Designing a Minibinder Against Carbon Monoxide Dehydrogenase Subunit G

A phenylalanine projects from a helix of carbon monoxide dehydrogenase subunit G, an Actinomycetes protein, and offers its ring to a binder of 63 residues and two helices. Nothing here has been measured in a laboratory: structures and outcomes alike are computed.

Target sequence, possibly one domain of the protein: MVQVQRTISVQRPVPAVVHYLRDFAQTEHWDPGTLSCVRLDEGPVQVGSRWRNVSRFRGKETELIYELVRSEPERLVFVGKNKTATSTDDLSFSSSPDGGVITYRATIVFHGLAKLAGPFLKREFEKLGDAVVEAMPKALGDIPA

Starting binder: DNDNEEEIEELEAVIEIFEEALEEAEEEYRQNPNSEELKDPMEFLIAVIDVMEEQKQELIEAQ

This is the structural model for those sequences.
């Protein structure tokens, strides 16, 4: 199991930030590791909405199917799965005088033999978290105030 | 070298396990080369072995 947490300050109102991030397809703009993230169902984004996410890691491609499992005014939770891993992306939001603060908690649980990799992947996932901290405020800077 | 030897040995042991799993997956893939079910696990193993080899080399060089 690998856990990474980051706190990200943004200069946009929390409701606008939550609305933007509820659509997991936006990872193409705020997650440098994501190559593509395509919605699998139709209609408004809601709990149960799913996306096919293709990411690159160390030159290799990885696909996870993500589902929005919790959507509240100040909380979003996505669960992504494939044969190798389950990723839980838990985002908490709070208002600040200048906009908002996002607490991003990623938990990756590896399955089978892949469990042996967890202790050695922490540093790589910390680097991915740092890349998100840099990219997410920039992507959010383009949304309506 | 004593401060890194245990970690290097742990890395070598896990790398060997993953290399064996990769060989098995590659053999199955050769029998079913269009299988998407086999591609993702193979690519995961290749990526993770690459990470662990780099970490092992760093520990060797720090001795």
């Amino acid at each position: 199991m690998v856990q990474v947490q980051r706190t990200i300050s943004v200069q946009r109102p929390v409701p606008a930030v939550v609305h933007y991030l509820r659509d997991f397809a936006q990872t193409e703009h705020w997650d440098p590791g994501t190559l593509s993230c395509v919605r699998l169902d139709e209609g408004p984004v809601q709990v149960g909405s799913r996306w096919r996410n293709v990411s690159r890691f160390r030159g290799k491609e990885t696909e996870l199917i993500y589902e929005l499992v919790r959507s509240e005014p100040e909380r979003l939770v996505f669960v992504g799965k494939n044969k190798t891993a389950t990723s839980t992306d838990d985002l908490s939001f709070s208002s600040s005088p200048d906009g908002g603060v996002i607490t991003y908690r990623a938990t990756i649980v590896f399955h089978g033999l892949a469990k042996l990799a967890g202790p050695f992947l922490k540093r790589e996932f910390e680097k991915l978290g740092d890349a998100v901290v840099e990219a997410m405020p920039k992507a959010l800077g383009d949304i309506p105030a | 070298d004593n401060d890194n030897e245990e970690e290097i040995e742990e890395l070598e042991a896990v790398i060997e396990i993953f290399e064996e799993a990769l060989e098995e997956a590659e053999e199955e893939y050769r029998q079913n080369p269009n299988s998407e079910e086999l591609k993702d696990p193979m690519e995961f193993l290749i990526a993770v072995i690459d990470v662990m080899e780099e970490q092992k080399q760093e520990l060797i060089e720090a001795q």

The ring is target F120, which meets binder L11, V14, M52 and Q55. Binder helix 1 also covers target L113, L116 and A117. Helix 2 crosses target F57, K60, F110 and L121, and forms salt bridges with R58, K83 and R123. Every swap below is in the binder, and each design is compared with the parent sequence, the best found up to that point.

1. E37T with D50Y seems, in the prediction, to diminish affinity greatly. In the parent sequence these helix 2 acids pair with target K83 and R58, respectively. Neither threonine nor tyrosine supplies a negative charge, so lost salt bridges are a plausible cause. The variant cannot be placed reliably on the target, however, and its contacts are unknown.

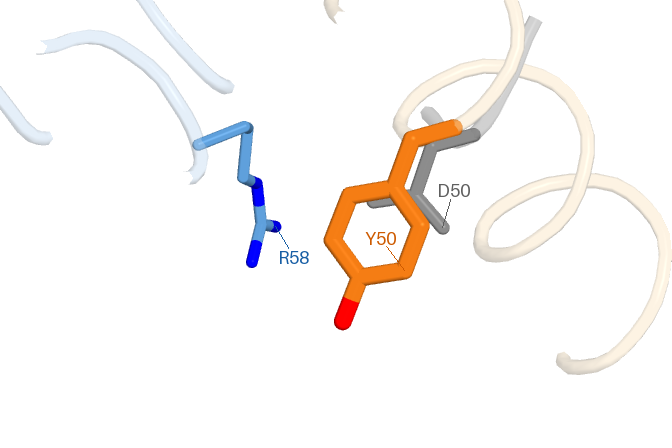
D50Y beside target R58, with the old side chain in gray, the new one in orange and the target's residues in blue. In every panel, a dashed line is a polar contact in that particular model; the text goes by what most predictions agree on, which may be fewer bonds.

2. For M42V with E43Q, the predicted change in binding is an increase. Position 42 on helix 2 has no lasting target contact as either residue, while Q43 lies against target K60 as E43 did. Removing a negative charge beside a lysine is not an obvious gain, and the contacts do not explain it. Both swaps enter the parent sequence.

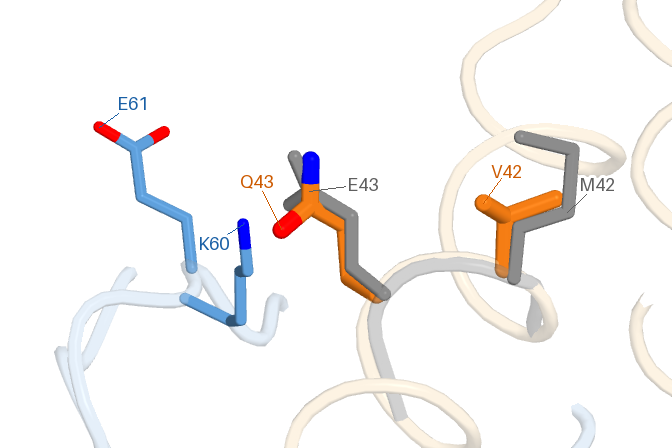
E43Q and M42V, with target K60 and E61.

3. Engineered into the parent sequence, P41Q and V48M are predicted to loosen binding severely. On helix 2, P41 rests against target K83 and V48 fits against A117 and L121. No dependable complex emerges for the variant. The longer methionine may crowd a space suited to valine, or losing proline may alter the local backbone.

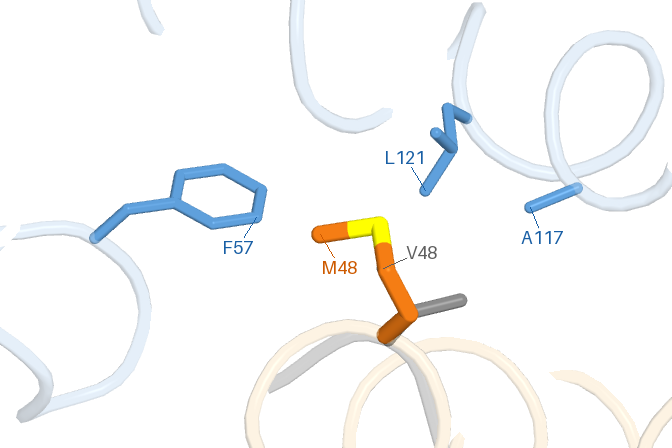
V48M among target F57, A117 and L121.

4. The I17E and D50N variant is expected to bind less strongly than the parent sequence. On helix 1, I17 covers target L113 and L116, which glutamate only grazes. N50 keeps the size of aspartate but not its charge, and the salt bridge to target R58 dwindles to a faint touch. Either loss could account for the result.

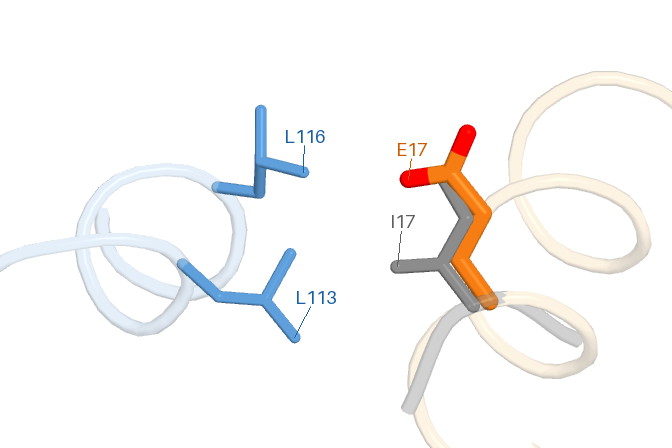
I17E beside target L113 and L116.

5. L11A with D40N seems to leave predicted affinity intact. Although much smaller than leucine, A11 on helix 1 still reaches target F120. On helix 2, D40 brushes target E63 and N82, and N40 is similarly tentative against E61, T62 and E63. Neither swap is kept, but a long side chain appears unnecessary at position 11.

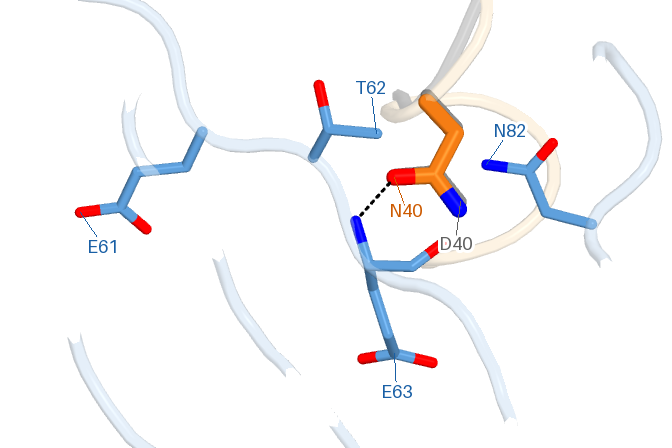
D40N near target E61, T62, E63 and N82.

6. For A21F with D50M, the computed change in binding is a large decrease. A21 on helix 1 just reaches target L113, and a phenyl ring may not fit there. Methionine at 50 cannot form the salt bridge to target R58. With no credible placement of the variant, both explanations remain conjectures.

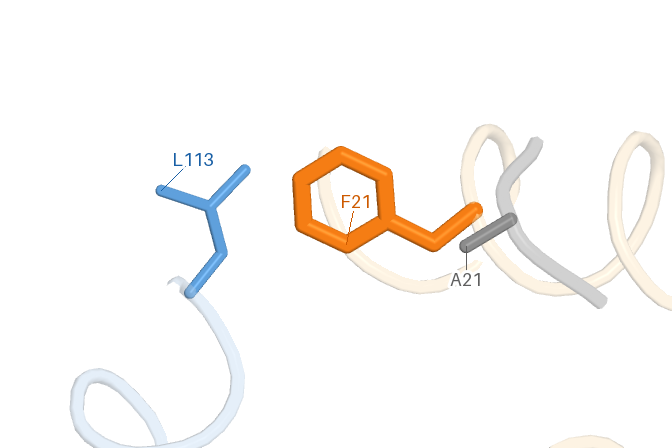
A21F beside target L113.

7. Introducing P41E and I46E loosens binding in the model. E46 on helix 2 keeps isoleucine's contact with target K60 and adds a salt bridge to it, while E41 gives up proline's contact with target K83. A new ion pair thus need not improve a design, perhaps because charges well solvated by water gain little from pairing.

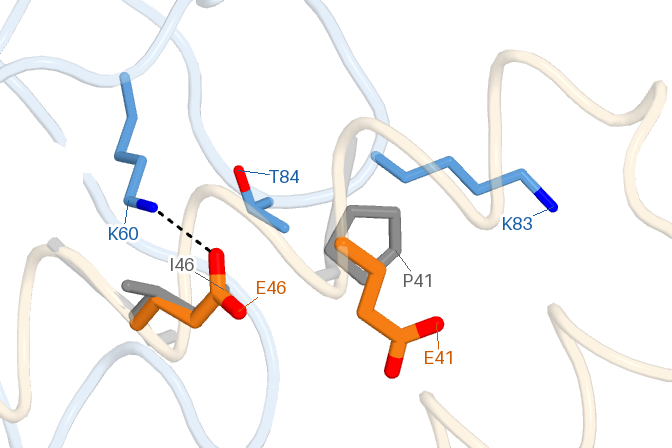
I46E and P41E, with target K60, K83 and T84.

8. The E36V and Q55R variant is predicted to bind more strongly than the parent sequence. E36 on helix 2 has no lasting target contact, but V36 settles against target E63, plausibly helped by removing an acid from near another acid. Farther along the helix, Q55 rests on target F120 and hydrogen-bonds to its backbone. R55 loses these interactions and approaches the like charge of target R123. The contacts make valine the easier benefit to rationalize, but neither swap is tested alone. Both are carried forward.

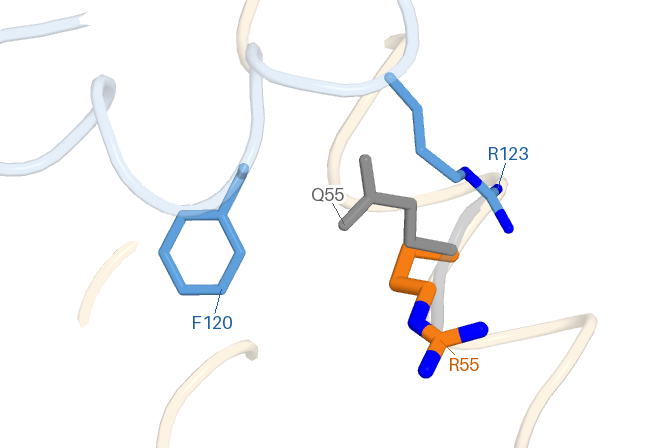
Q55R near target F120 and R123.

9. F18L with E37D appears to leave computed affinity unchanged. F18 on helix 1 spans target L113, L116 and A117, whereas leucine retains only L113. Binder V14 now reaches L116, which may compensate. Position 37 stays acidic and only skims target K83 with either residue. A hydrogen bond that binder Q43 makes to the backbone of target E61 in the parent sequence disappears. Neither swap is adopted.

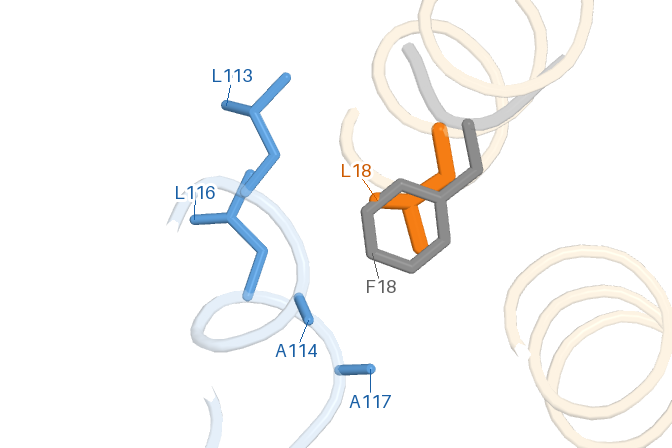
F18L among target L113, A114, L116 and A117.

10. For E7L with D50S, the predicted change in binding is a decrease. Position 7 on helix 1 stays clear of the target. S50 hydrogen-bonds to target R58 through both side chain and backbone, and binder R55 gains contact with target R123. The salt bridge is gone, however, and neutral hydrogen bonds seem an inadequate replacement.

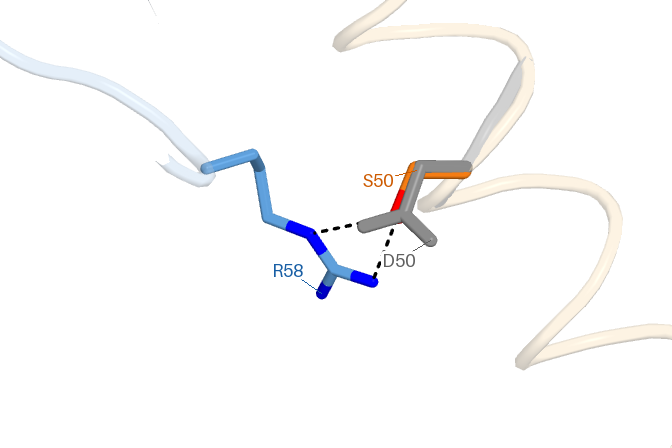
D50S beside target R58.

11. Built into the parent sequence, I46A and A47N are expected to loosen binding sharply. A46 still meets target K60. N47 keeps alanine's contacts with target F57 and K60 and adds a hydrogen bond to the F57 backbone. Elsewhere, binder I17 leaves target L116, and Q43 loses its bond to target E61. These losses suggest that the larger residue at 47 displaces the binder, although trimming I46 may contribute.

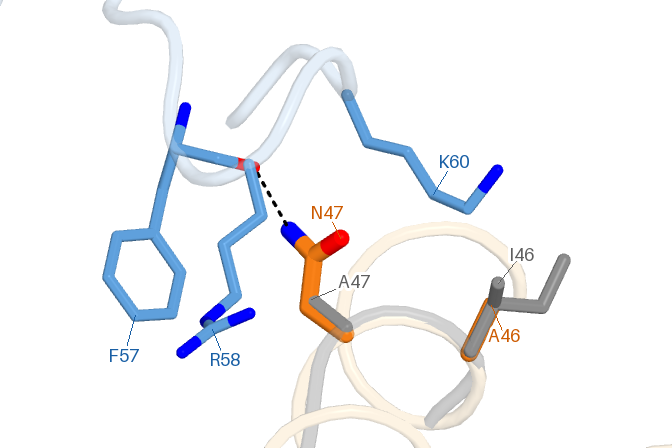
A47N and I46A, with target F57, R58 and K60.

12. The E37K and A47Q variant is modelled as binding far less strongly than the parent sequence. It finds no reliable position on the target. K37 would put a positive charge near target K83, and Q47 would need more room against target F57 and K60 than alanine does. Together with design 11, this suggests that position 47 should stay small.

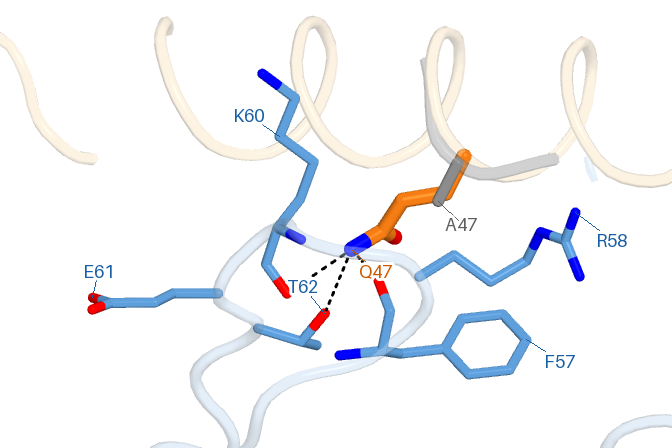
A47Q with target F57, R58, K60, E61 and T62.

13. V36N with D40A seems to diminish predicted affinity. In the parent sequence, V36 lies against target E63 and D40 hydrogen-bonds to that residue's backbone. Neither replacement keeps a lasting target contact. This end of helix 2 probably helps anchor the binder, though the share of each position is unresolved.

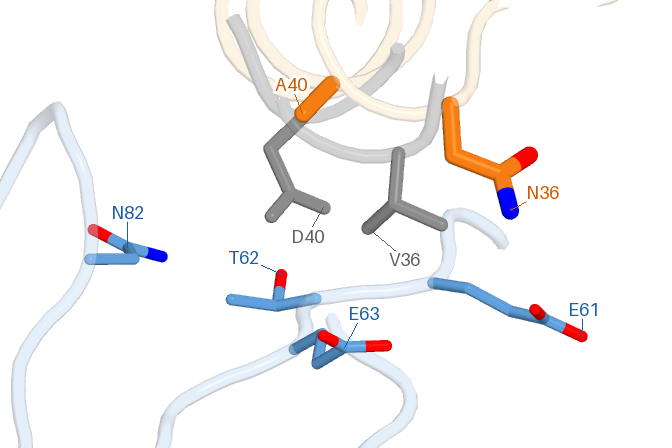
D40A and V36N, with target E61, T62, E63 and N82.

14. For V51F with M52Y, the computed change in binding is a steep decrease. V51 on helix 2 is enclosed by target F57, R58, L121 and E124, and M52 lies on target F120. The variant yields no trustworthy complex. Aromatic rings at these neighboring positions probably demand more space than the surface offers.

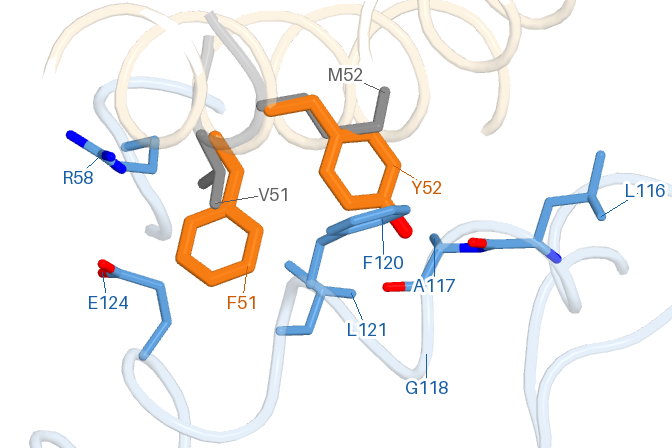
V51F and M52Y laid onto the parent sequence's pose, with target residues including R58, F120, L121 and E124.

15. Engineered into helix 1, N2T and E10T are predicted to preserve binding. Position 2 does not engage the target before or after the swap. E10 leans on target F120, while the shorter threonine scarcely reaches it, so this contact appears dispensable. The parent sequence is retained.

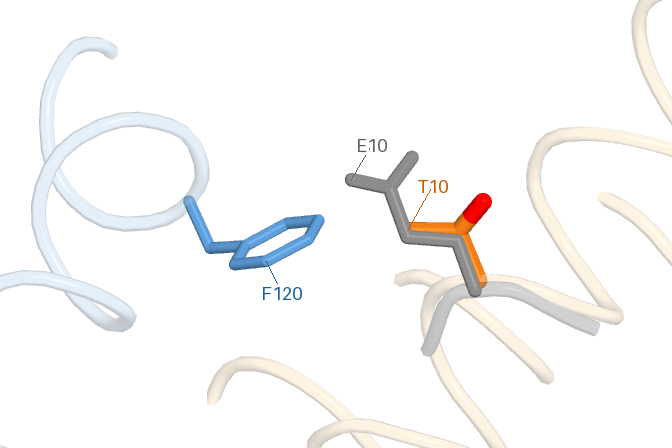
E10T beside target F120.

16. The I46K and D50Q variant is expected to bind less strongly than the parent sequence. K46 still lies along target K60, despite sharing its charge, and Q50 touches target R58 without a salt bridge. Binder Q43 loses its bond to target E61, and binder E54 moves away from the like charge of target E124. That possible relief evidently falls short. Every replacement of D50 so far accompanies a predicted loss, though always with a second swap.

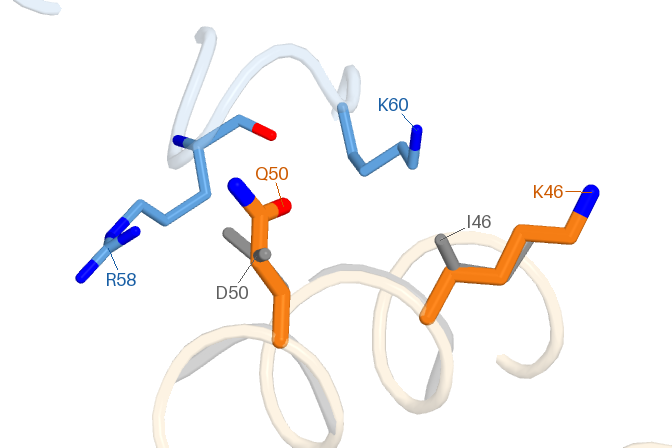
I46K and D50Q, with target R58 and K60.

17. L11M with F44Y seems, by computation, to diminish affinity greatly. M11 remains on target F120. Y44 on helix 2 keeps phenylalanine's contacts with target T84, F110 and A114 and adds a hydrogen bond to the A114 backbone, while binder F18 loses target L113. Since position 11 tolerates alanine in design 5, suspicion falls on the tyrosine hydroxyl, which may be costly to bury and may shift the helices.

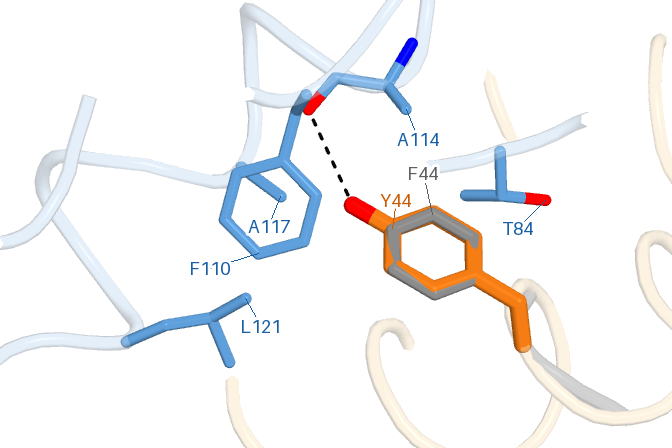
F44Y among target T84, F110, A114, A117 and L121.

18. For E10D with M52K, the predicted change in binding is a large decrease. Both original residues touch target F120, and the variant cannot be positioned with any certainty. Position 10 accepts a shorter residue in design 15, so the likelier cause is the charge of lysine in a spot that methionine fills with a nonpolar chain.

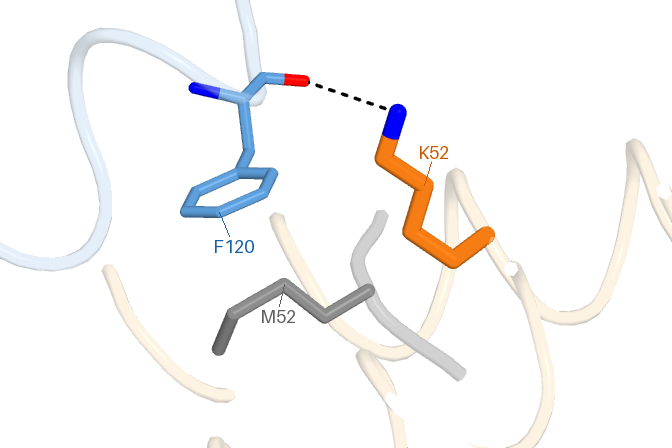
M52K beside target F120.

19. Introducing L11A and M52I tightens binding in the model. Both positions keep their contact with target F120. Because L11A is part of a neutral pair in design 5, isoleucine may supply the gain, its compact, branched chain suiting the ring better than flexible methionine. The parent sequence has changed since then, however, and the swaps could act together. Both are kept.

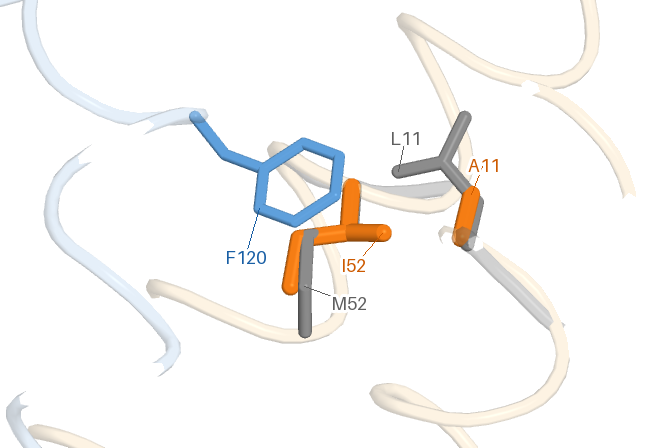
L11A and M52I around target F120.

Design 19 is the best overall, carrying L11A, E36V, M42V, E43Q, M52I and Q55R. Its interface is modelled with confidence, and it is predicted to bind far better than the starting binder.

Final binder: DNDNEEEIEEAEAVIEIFEEALEEAEEEYRQNPNSVELKDPVQFLIAVIDVIEERKQELIEAQ

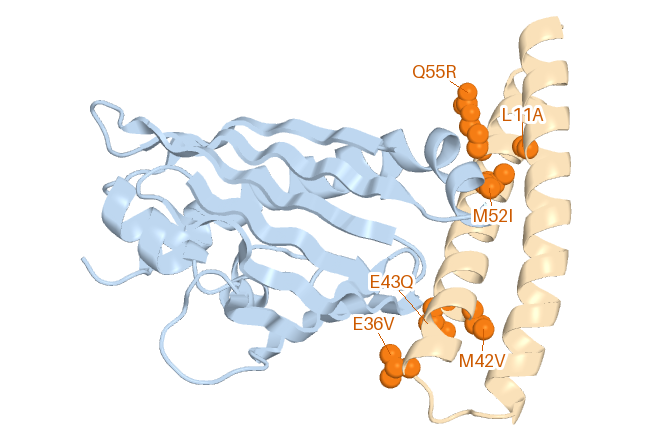
The whole final complex, with the target in pale blue, the binder in pale orange and the side chains that differ from the start as orange spheres.

For this target, the predictions favor a closely fitted nonpolar core. Binder A11, V14 and I52 surround target F120, while I17 and F18 cover the patch around target L113 and L116, with leucine tolerated at 18. Binder F44 supplies a plain aromatic ring against target T84, F110 and A114. Position 47 is best left as alanine against target F57 and K60, and valine suits 48 and 51 beside target L121.

Around this core, the predictions favor an acid at binder position 50, joining E54 in pairing with target R58. They also favor V36 and D40 beside target E63, an acid at 37 near target K83, and Q43 and I46 along target K60, with the glutamine reaching the E61 backbone.

Since all swaps come in pairs, the cautions are inferences. The predictions argue against extra bulk at binder positions 21, 47, 48 and 51, charge at 17 or 52, tyrosine at 44 or 52, and removal of P41 or the charge at 50. An added hydrogen bond or salt bridge is a poor trade if it disturbs the fit of the residues around it.